# A nanobody against a DinB-like protein, mutant by mutant

One tyrosine stands out on the target, a bacterial DinB-like domain-containing protein: it sits in a helix, with three hydrophobic side chains of the starting nanobody gathered against it. All structures and changes in binding described here are computed, not measured.

Target sequence: MPRPVAAEYAPYYGRYIDKVPDGDLLRTLEDQGRETQAVLAGLSEAKALHRYAPGTWSVKEVIGHVTDTERVFSYRALRFARGDAIALPGFDENAWVPAGSFDARSLKDLAAELDVVRRATIALFRGLDAAALARRGTASDNAVSVRAIAWIIAGHERHHVALLHERYKV

Starting nanobody: QLQLVESGGGLVQAGGSLRLSCTASGSSYDMGWFRQGPGKEREFVAVIERNGGTTYYVDSVKGRFTISRDNAKNTLYLQMNSLKSEDTAVYYCAAGGSAGLLFAKYWGKGTRVTVSS

Computed backbone of the complex, before any changes:
């Protein structure tokens, strides 16, 4: 699955897509999924509840957000890949994260959910042909290709895992 | 309900500088600037993440524009240097989530920048 060209996504998504290395995206999703799981496996529950500053998310909330976002983006990819171009709404992460009650769940449980979601994401994209990957739709008032969604999923995770390393000192 | 109010637009000669400001009623969001030139669709300019640091710019403004924020004042800035005629646009302050799914959920009314040759 090749890197999308700039016309396939709103420029704002470049902040995520630019973080993804060139290569086979399905292999990248597999590899970074394993890397993220290794990072989480090394954390105590106390570290998983850490917030690097007042008003920031805990590590658990970051992981829950990554999982929620992957589900939403995979749903968009599914609809657009099936030729369903009805414009799809956005979501408010600042409302969704508290509503998810992620701090009340163990890190192991959250990590297991992310793993299941990642496997479903890979299965979805592995089942798409070149025509399906090129299809476009509108979400949050932005046009995007199915291929670009896959790259955004990868980049969004990379963005948040980098944040865990740099700010949470994980 | 987040409210955004822009200021600092005006008429400036090419090669000049201008600083835009946007006062927000809160600071819990990624914030950024979009612009809409004559006869064009609205386009992304720059974003700065909440708790201030990570920035991202569209290629056409890299090295000329600097986005920053002052969380104590709930204020977003765009320093625009080496202005060109193609920078002429209405500039909008925007706020939304980090996933890009709800970016620009909240919009200001815009401030006009005109770059004369």
């Amino acid at each position: 699955m090749p890197r999308p060209v700039a016309a396939e996504y709103a420029p704002y998504y470049g902040r995520y897509i630019d973080k993804v290395p060139d290569g086979d995206l399905l292999r990248t999703l597999e590899d970074q999924g394993r890397e993220t799981q290794a990072v989480l496996a090394g954390l105590s529950e106390a570290k998983a509840l850490h917030r690097y500053a007042p008003g920031t998310w805990s590590v658990k909330e970051v992981i829950g957000h990554v999982t929620d976002t992957e589900r939403v983006f995979s749903y968009r990819a599914l609809r657009f890949a099936r030729g369903d171009a009805i414009a799809l709404p956005g979501f408010d992460e600042n409302a969704w994260v508290p509503a998810g009650s992620f701090d009340a769940r163990s890190l192991k449980d959250l990590a297991a959910e992310l793993d299941v979601v990642r496997r479903a994401t890979i299965a979805l994209f592995r089942g798409l042909d070149a025509a399906a990957l090129a299809r476009r739709g509108t979400a949050s008032d932005n046009a995007v290709s199915v291929r670009a969604i896959a790259w955004i999923i990868a980049g969004h995770e990379r963005h948040h895992v980098a944040l865990l390393h740099e700010r949470y000192k994980v | 309900q987040l409210q955004l109010v822009e200021s600092g637009g005006g008429l400036v000669q090419a090669g000049g500088s201008l600083r835009l400001s946007c006062t927000a009623s809160g600071s819990s969001y990624d914030m950024g600037w979009f612009r809409q030139g004559p006869g064009k669709e609205r386009e992304f300019v720059a974003v700065i993440e909440r708790n201030g640091g990570t920035t991202y710019y569209v290629d056409s403004v890299k090295g000329r524009f600097t986005i920053s924020r002052d969380n104590a004042k709930n204020t977003l800035y765009l320093q625009m240097n080496s202005l060109k005629s193609e920078d002429t646009a209405v500039y909008y302050c925007a706020a939304g989530g980090s996933a890009g799914l709800l970016f620009a959920k909240y919009w200001g009314k815009g401030t006009r920048v005109t770059v004369s040759s």

Numbering is sequential along each chain, not by an antibody scheme. The tyrosine is target Y12, and it meets binder F44, V47 and F103. Binder D30 and E49 form salt bridges with target R15, while binder K105 pairs with target D92. Every replacement is in the binder, and each mutant is made from and compared with the template, the best design so far.

## CDR3 and the start of CDR2

Mutant 1. Do R50K, at the start of CDR2, and G100P and L101Y, in CDR3, leave binding better or worse?

Result: Worse, by prediction. In the template, R50 hydrogen-bonds to the backbone of target G55, L101 rests against target F73 and F91, and G100 has no steady partner. The mutant cannot be placed reliably, so contacts do not reveal which replacement is responsible.

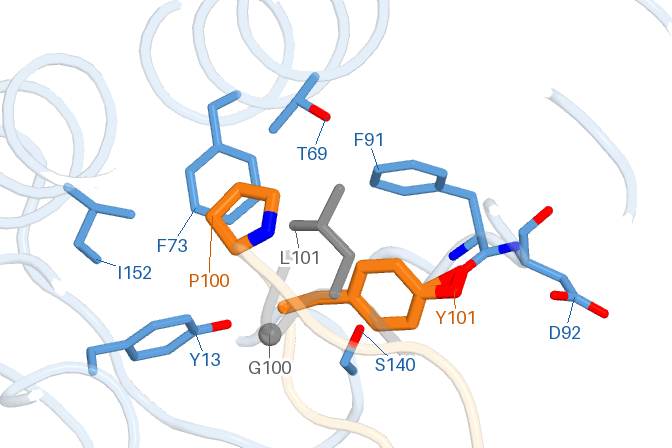
L101Y and G100P near target F73 and F91, with old side chains in gray, new ones in orange and target residues in blue. Dashes in these pictures mark polar contacts in a single prediction; only those that persist from model to model count as bonds in the text.

Mutant 2. Is the combination of E49Q, R50E and L102W an upgrade?

Result: No, a large predicted downgrade. Template E49 forms a salt bridge with target R15 and a hydrogen bond with target H159, while L102 only grazes target S140. The mutant removes the charge for that bridge, reverses the one next door and adds a bulky ring. Any of these could matter, and there is no dependable pose to separate them.

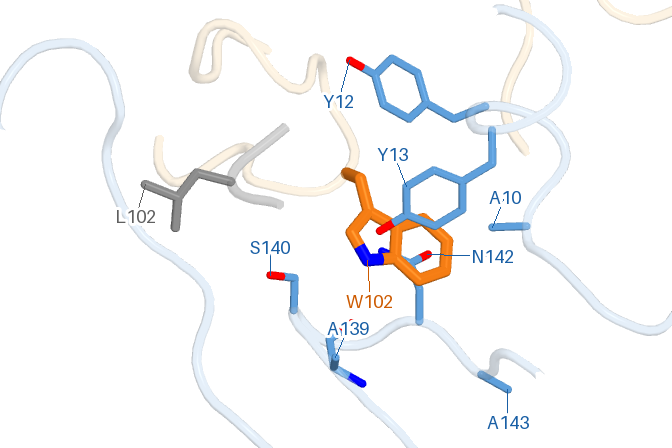
L102W laid onto the template's pose, near target Y12, Y13 and S140.

Mutant 3. Is G100F something I would regret ordering?

Result: Probably; predicted binding gets far worse. G100 holds no lasting contact, yet replacing it leaves the pose uncertain. This version of the loop may lack room for a rigid ring, or may rely on glycine's flexibility.

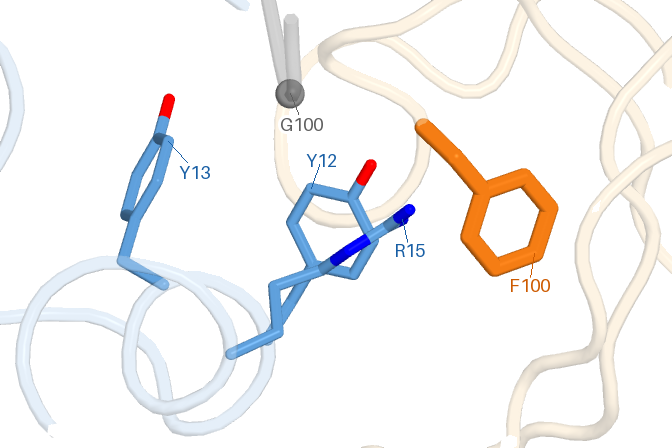
G100F laid onto the template's pose, near target Y12, Y13 and R15.

Mutant 4. Could you tell me whether R50G tends to improve or spoil binding?

Result: It seems to do neither in the model. The hydrogen bond to target G55 gives way to one from the G50 backbone to target R167. The pose shifts, losing hydrogen bonds to target E93 and N94 but gaining contacts with target K19, W57 and L163. These changes may cancel out, and the template keeps R50.

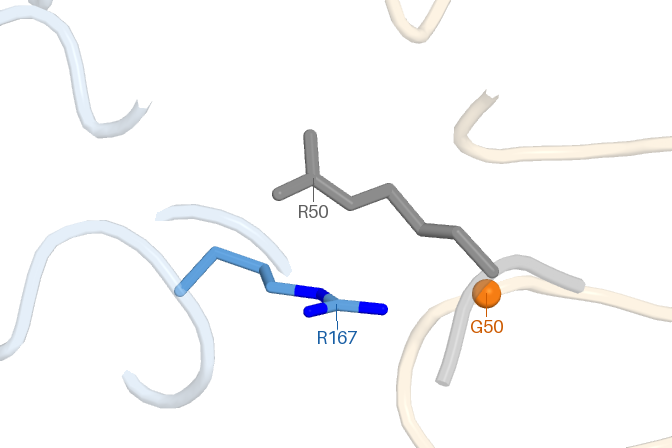
R50G beside target R167, with the old binder laid onto the new pose.

Mutant 5. Is the effect of F103Y on affinity enhancing, neutral or detrimental?

Result: Strongly detrimental, as computed. F103 lies against target Y12, and tyrosine adds only a hydroxyl. That group may be crowded or buried without a partner, though the mutant has no trustworthy pose to confirm it.

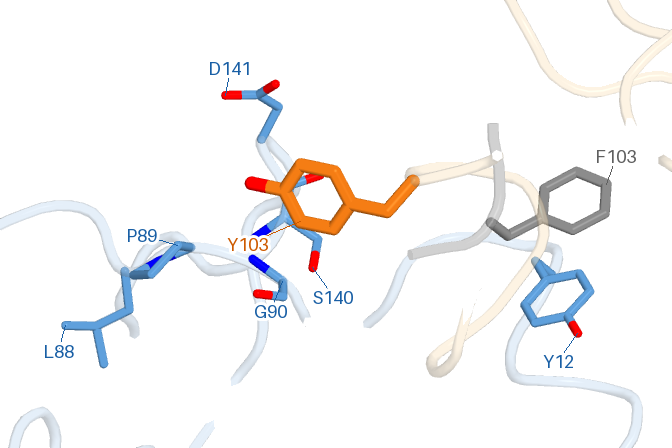
F103Y among target Y12, P89, G90 and S140.

Mutant 6. Would R50E, G97A and S98T make the binder better?

Result: Probably not; the prediction looks worse. In the template, R50 bonds to target G55, G97 skims target Y12 and E93, and S98 hydrogen-bonds to target Y16 and E93. Extra methyl groups might crowd the loop, or the charge reversal might hurt, but the mutant's placement is too uncertain to say.

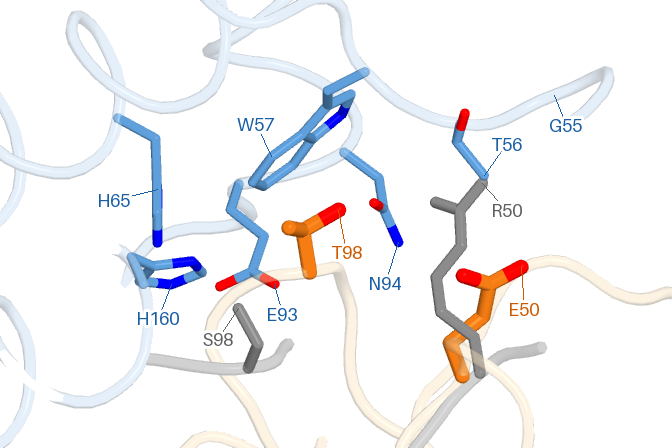
S98T and R50E laid onto the template's pose, near target G55, W57 and E93.

Mutant 7. Does F103P leave binding better or worse than the template's?

Result: Better, by prediction, and this mutant becomes the template. Position 103 trades packing against target Y12 for packing against target S140. Binder S98 gains a hydrogen bond to the backbone of target F91 and loses those to target E93, while binder S28 releases target N94. Proline is compact and restricts the backbone, so it may favor a loop shape that neither aromatic residue does.

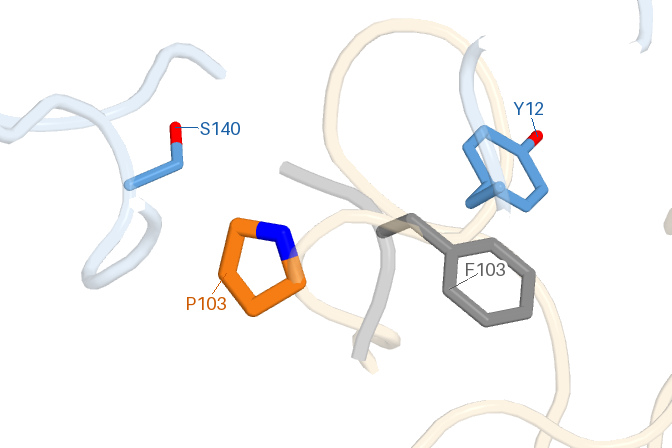
F103P with target Y12 and S140.

## The loops facing target F91, E93 and T56

Mutant 8. Is the combination of N51Y, S98D and A99R an upgrade?

Result: No, more of a predicted sidegrade, so the template stays. Y51 packs against target Y52 and T56 in place of a backbone bond to target R167. Where A99 lay on target F91, R99 forms a salt bridge with target E93 and hydrogen bonds with target Y12 and H65. D98, however, loses serine's hold on target F91, which may offset the gains.

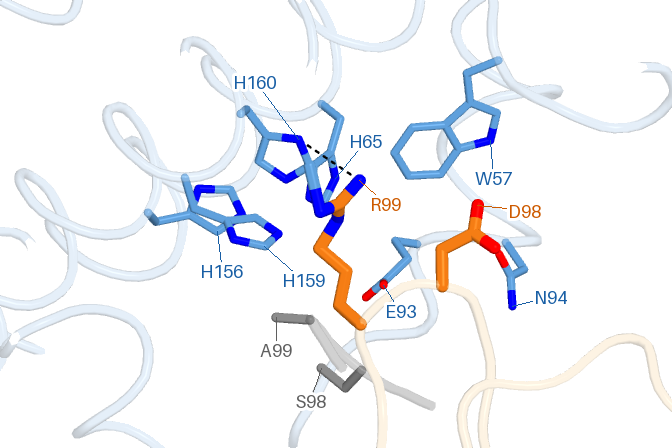
A99R and S98D near target H65, E93 and N94.

Mutant 9. Would I regret ordering G100E?

Result: No, it improves predicted binding and joins the template. Glycine only brushes the target, whereas E100 forms a salt bridge with target R76, packs against target G90 and F91, and hydrogen-bonds to that F91's backbone. A flexible acid plausibly suits this spot because it can pair with the arginine, as phenylalanine and proline cannot.

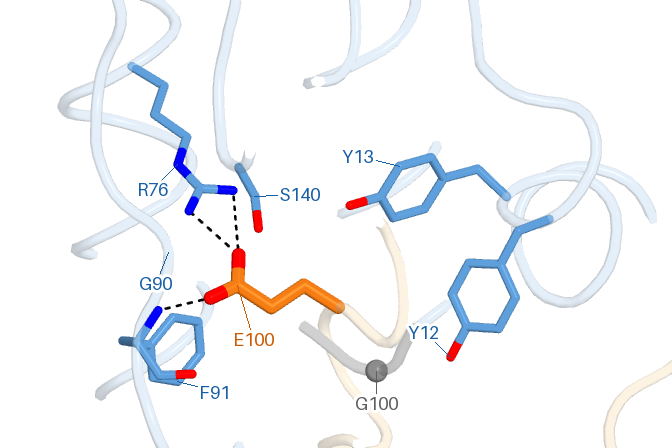
G100E near target R76, G90 and F91, with the old binder laid onto the new pose.

Mutant 10. Could you let me know whether S98I tends to improve or spoil binding?

Result: It tends to spoil it in the model. In this template, the S98 hydroxyl again bonds to target E93. Isoleucine keeps the backbone hydrogen bonds and packs against target W57 and E93, but offers the acid no polar partner. The salt bridge from binder R50 to target E93 also disappears. Covering a charge with hydrocarbon is a likely cost.

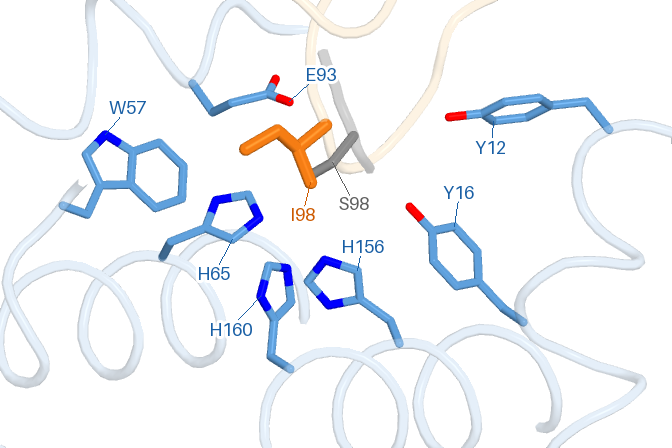
S98I near target Y16, W57 and E93.

Mutant 11. How would you classify A99D, L101P and K105V together: enhancing, neutral or detrimental?

Result: Strongly detrimental to computed affinity. A99 packs against target T69 and F91; D99 instead hydrogen-bonds to target Y16, H65 and H156, but sits close to the like charge of target E93. P101 retains contact with target Y12, V105 loses the salt bridge to target D92, and binder E100 loses its hydrogen bond to target F91. Repulsion and lost pairing may both contribute.

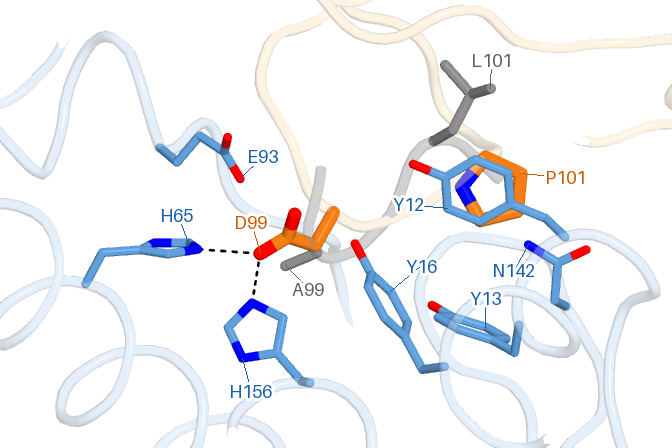
A99D and L101P near target Y12, Y16, H65, E93 and H156.

Mutant 12. Would A99E, P103F and K105N make the binder better?

Result: Probably not; it is predicted to be far worse. E99 reaches target R76 and the backbone of target F91, the partners of binder E100 in the template, so the neighboring acids may compete. F103 touches target S140 but loses proline's contact with target D141, and N105 gives up the salt bridge to target D92. The blame cannot be assigned to one replacement.

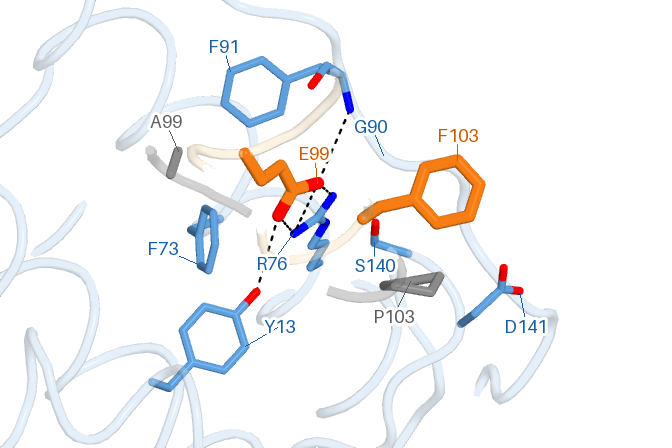
A99E and P103F near target R76, F91, S140 and D141.

## CDR2 and its neighbors across the interface

Mutant 13. Does N51L leave the nanobody binding better or worse?

Result: Worse, by prediction. N51 makes only glancing contacts, while leucine settles against target T56 and W57. Its neighbor R50 trades the salt bridge with target E93 for a hydrogen bond to target G55. With more contacts gained than lost, they do not clearly explain the decline.

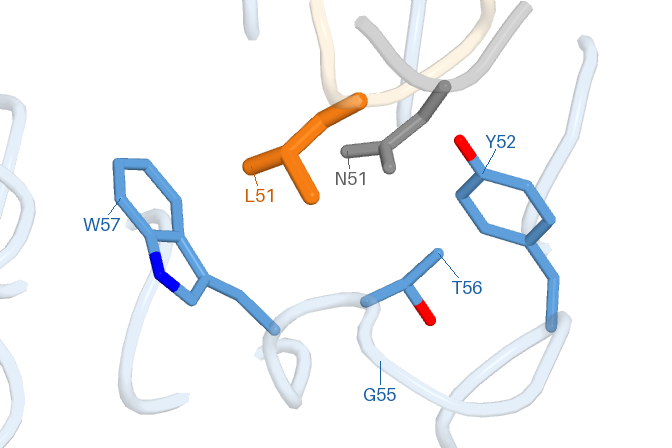
N51L near target Y52, G55, T56 and W57.

Mutant 14. Do D30I, R50L and P103R amount to an upgrade?

Result: No, a predicted downgrade. R103 adds a salt bridge to target D141, but I30 loses the one to target R15, and L50 loses arginine's bonds to target E93 and N94. The new pair apparently fails to make up for the other changes, which include removing proline's restraint on the loop.

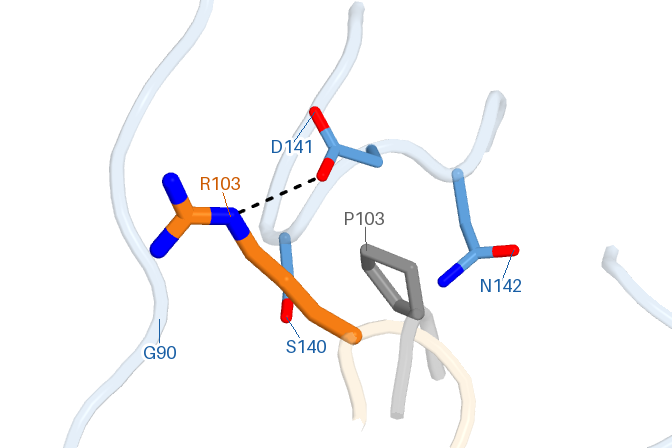
P103R near target S140, D141 and N142.

Mutant 15. Is a mutant with G53A, A99D and E100G something I would regret ordering?

Result: No, predicted binding improves greatly, and all three enter the template. G100 gives up the salt bridge to target R76, and D99 takes it over. In place of alanine's packing on target T69 and F91, D99 also hydrogen-bonds to target Y13, bonds twice to the backbone of target F91 and touches target S140. A53 rests on target R167, which glycine barely reaches. The gain comes even though binder D30 leaves target R15 and nears the like charge of target E93.

Mutant 11 also carries A99D, but there E100 remains and the aspartate makes different contacts. This suggests that one acid serves better than two adjacent ones, although neither mutant isolates the effect.

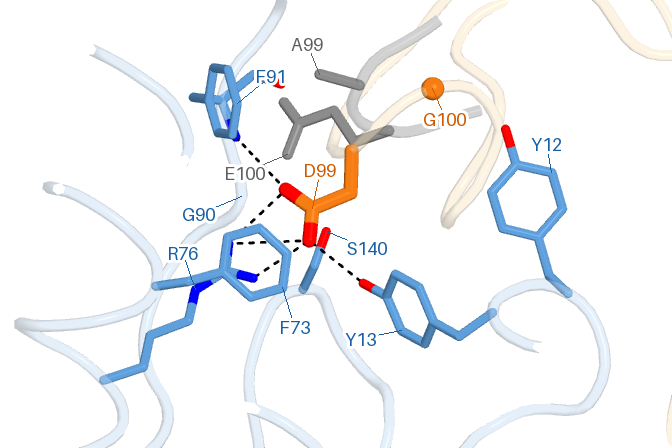
A99D and E100G near target Y13, R76, F91 and S140, with the old binder laid onto the new pose.

Mutant 16. Could you tell me whether R50L tends to improve or spoil binding?

Result: It seems to do neither, as modelled, and the template keeps R50. Arginine's bonds to target E93 and N94 give way to packing on target T56 and a backbone hydrogen bond to target Y52. As with R50G, other contacts appear to compensate.

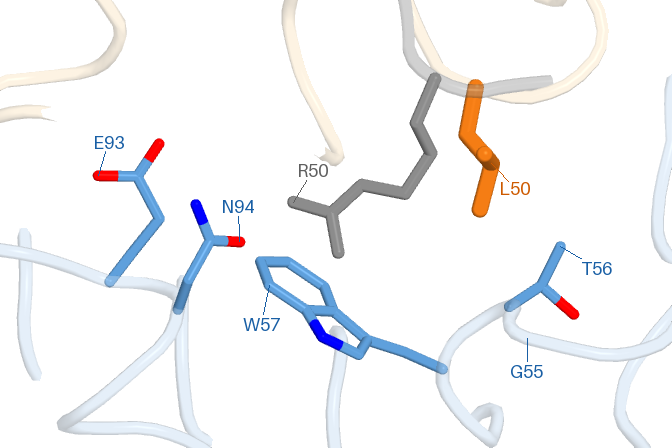
R50L near target T56, E93 and N94.

Mutant 17. Is the joint effect of Y29A, E49L and D99P enhancing, neutral or detrimental?

Result: Strongly detrimental to predicted affinity. In the template, Y29 leans on target N94, E49 makes only faint contacts, and D99 holds the network around target R76. Proline has neither the charge nor the backbone NH of aspartate, making it a likely cause, but three replacements and an unresolved pose leave that open.

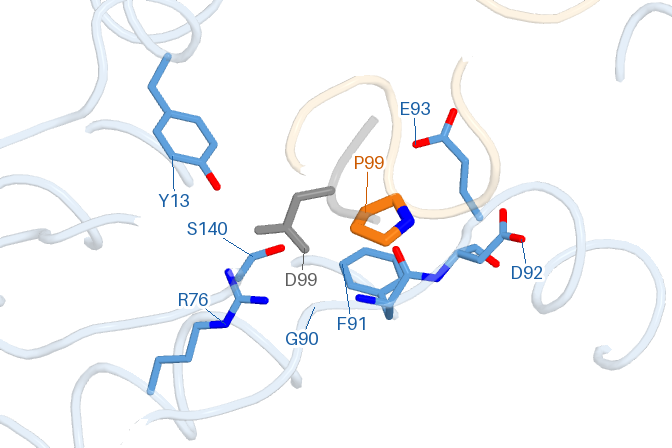
D99P laid onto the template's pose, near target Y13, R76, F91 and S140.

## The whole interface

Mutant 15 ranks highest in the series, with predicted binding far better than the start's. It differs from the start by G53A, A99D and F103P, position 100 having returned to glycine.

Final nanobody: QLQLVESGGGLVQAGGSLRLSCTASGSSYDMGWFRQGPGKEREFVAVIERNGATTYYVDSVKGRFTISRDNAKNTLYLQMNSLKSEDTAVYYCAAGGSDGLLPAKYWGKGTRVTVSS

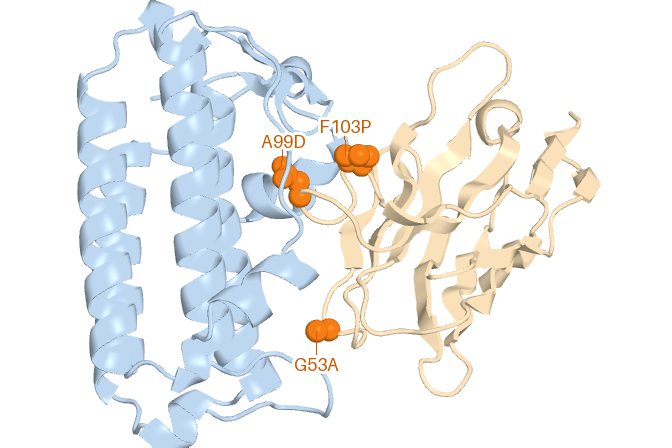
The final complex, with the target in pale blue, the binder in pale orange and side chains that differ from the start as orange spheres.

The predictions favor a single CDR3 acid that meets target R76 and the backbone of target F91. Glutamate at binder position 100 can do this, but the best design uses aspartate at 99 with glycine at 100. They also favor proline over an aromatic residue at 103, and small, polar serine over isoleucine at 98.

Around this center, hydrophobic binder residues F44, V47, L101 and L102 cover target Y12, binder Y56 and K62 give target D18 polar partners, and small A53 meets target R167. Binder position 50 is more forgiving, accepting glycine or leucine with little predicted change.

On the templates tried, the predictions disfavor phenylalanine at 100, tyrosine at 103 and leucine at 51. Less certainly, because they come only in combinations, they also argue against adjacent acids at 99 and 100, proline at 99, glutamate at 50 and the loss of binder K105.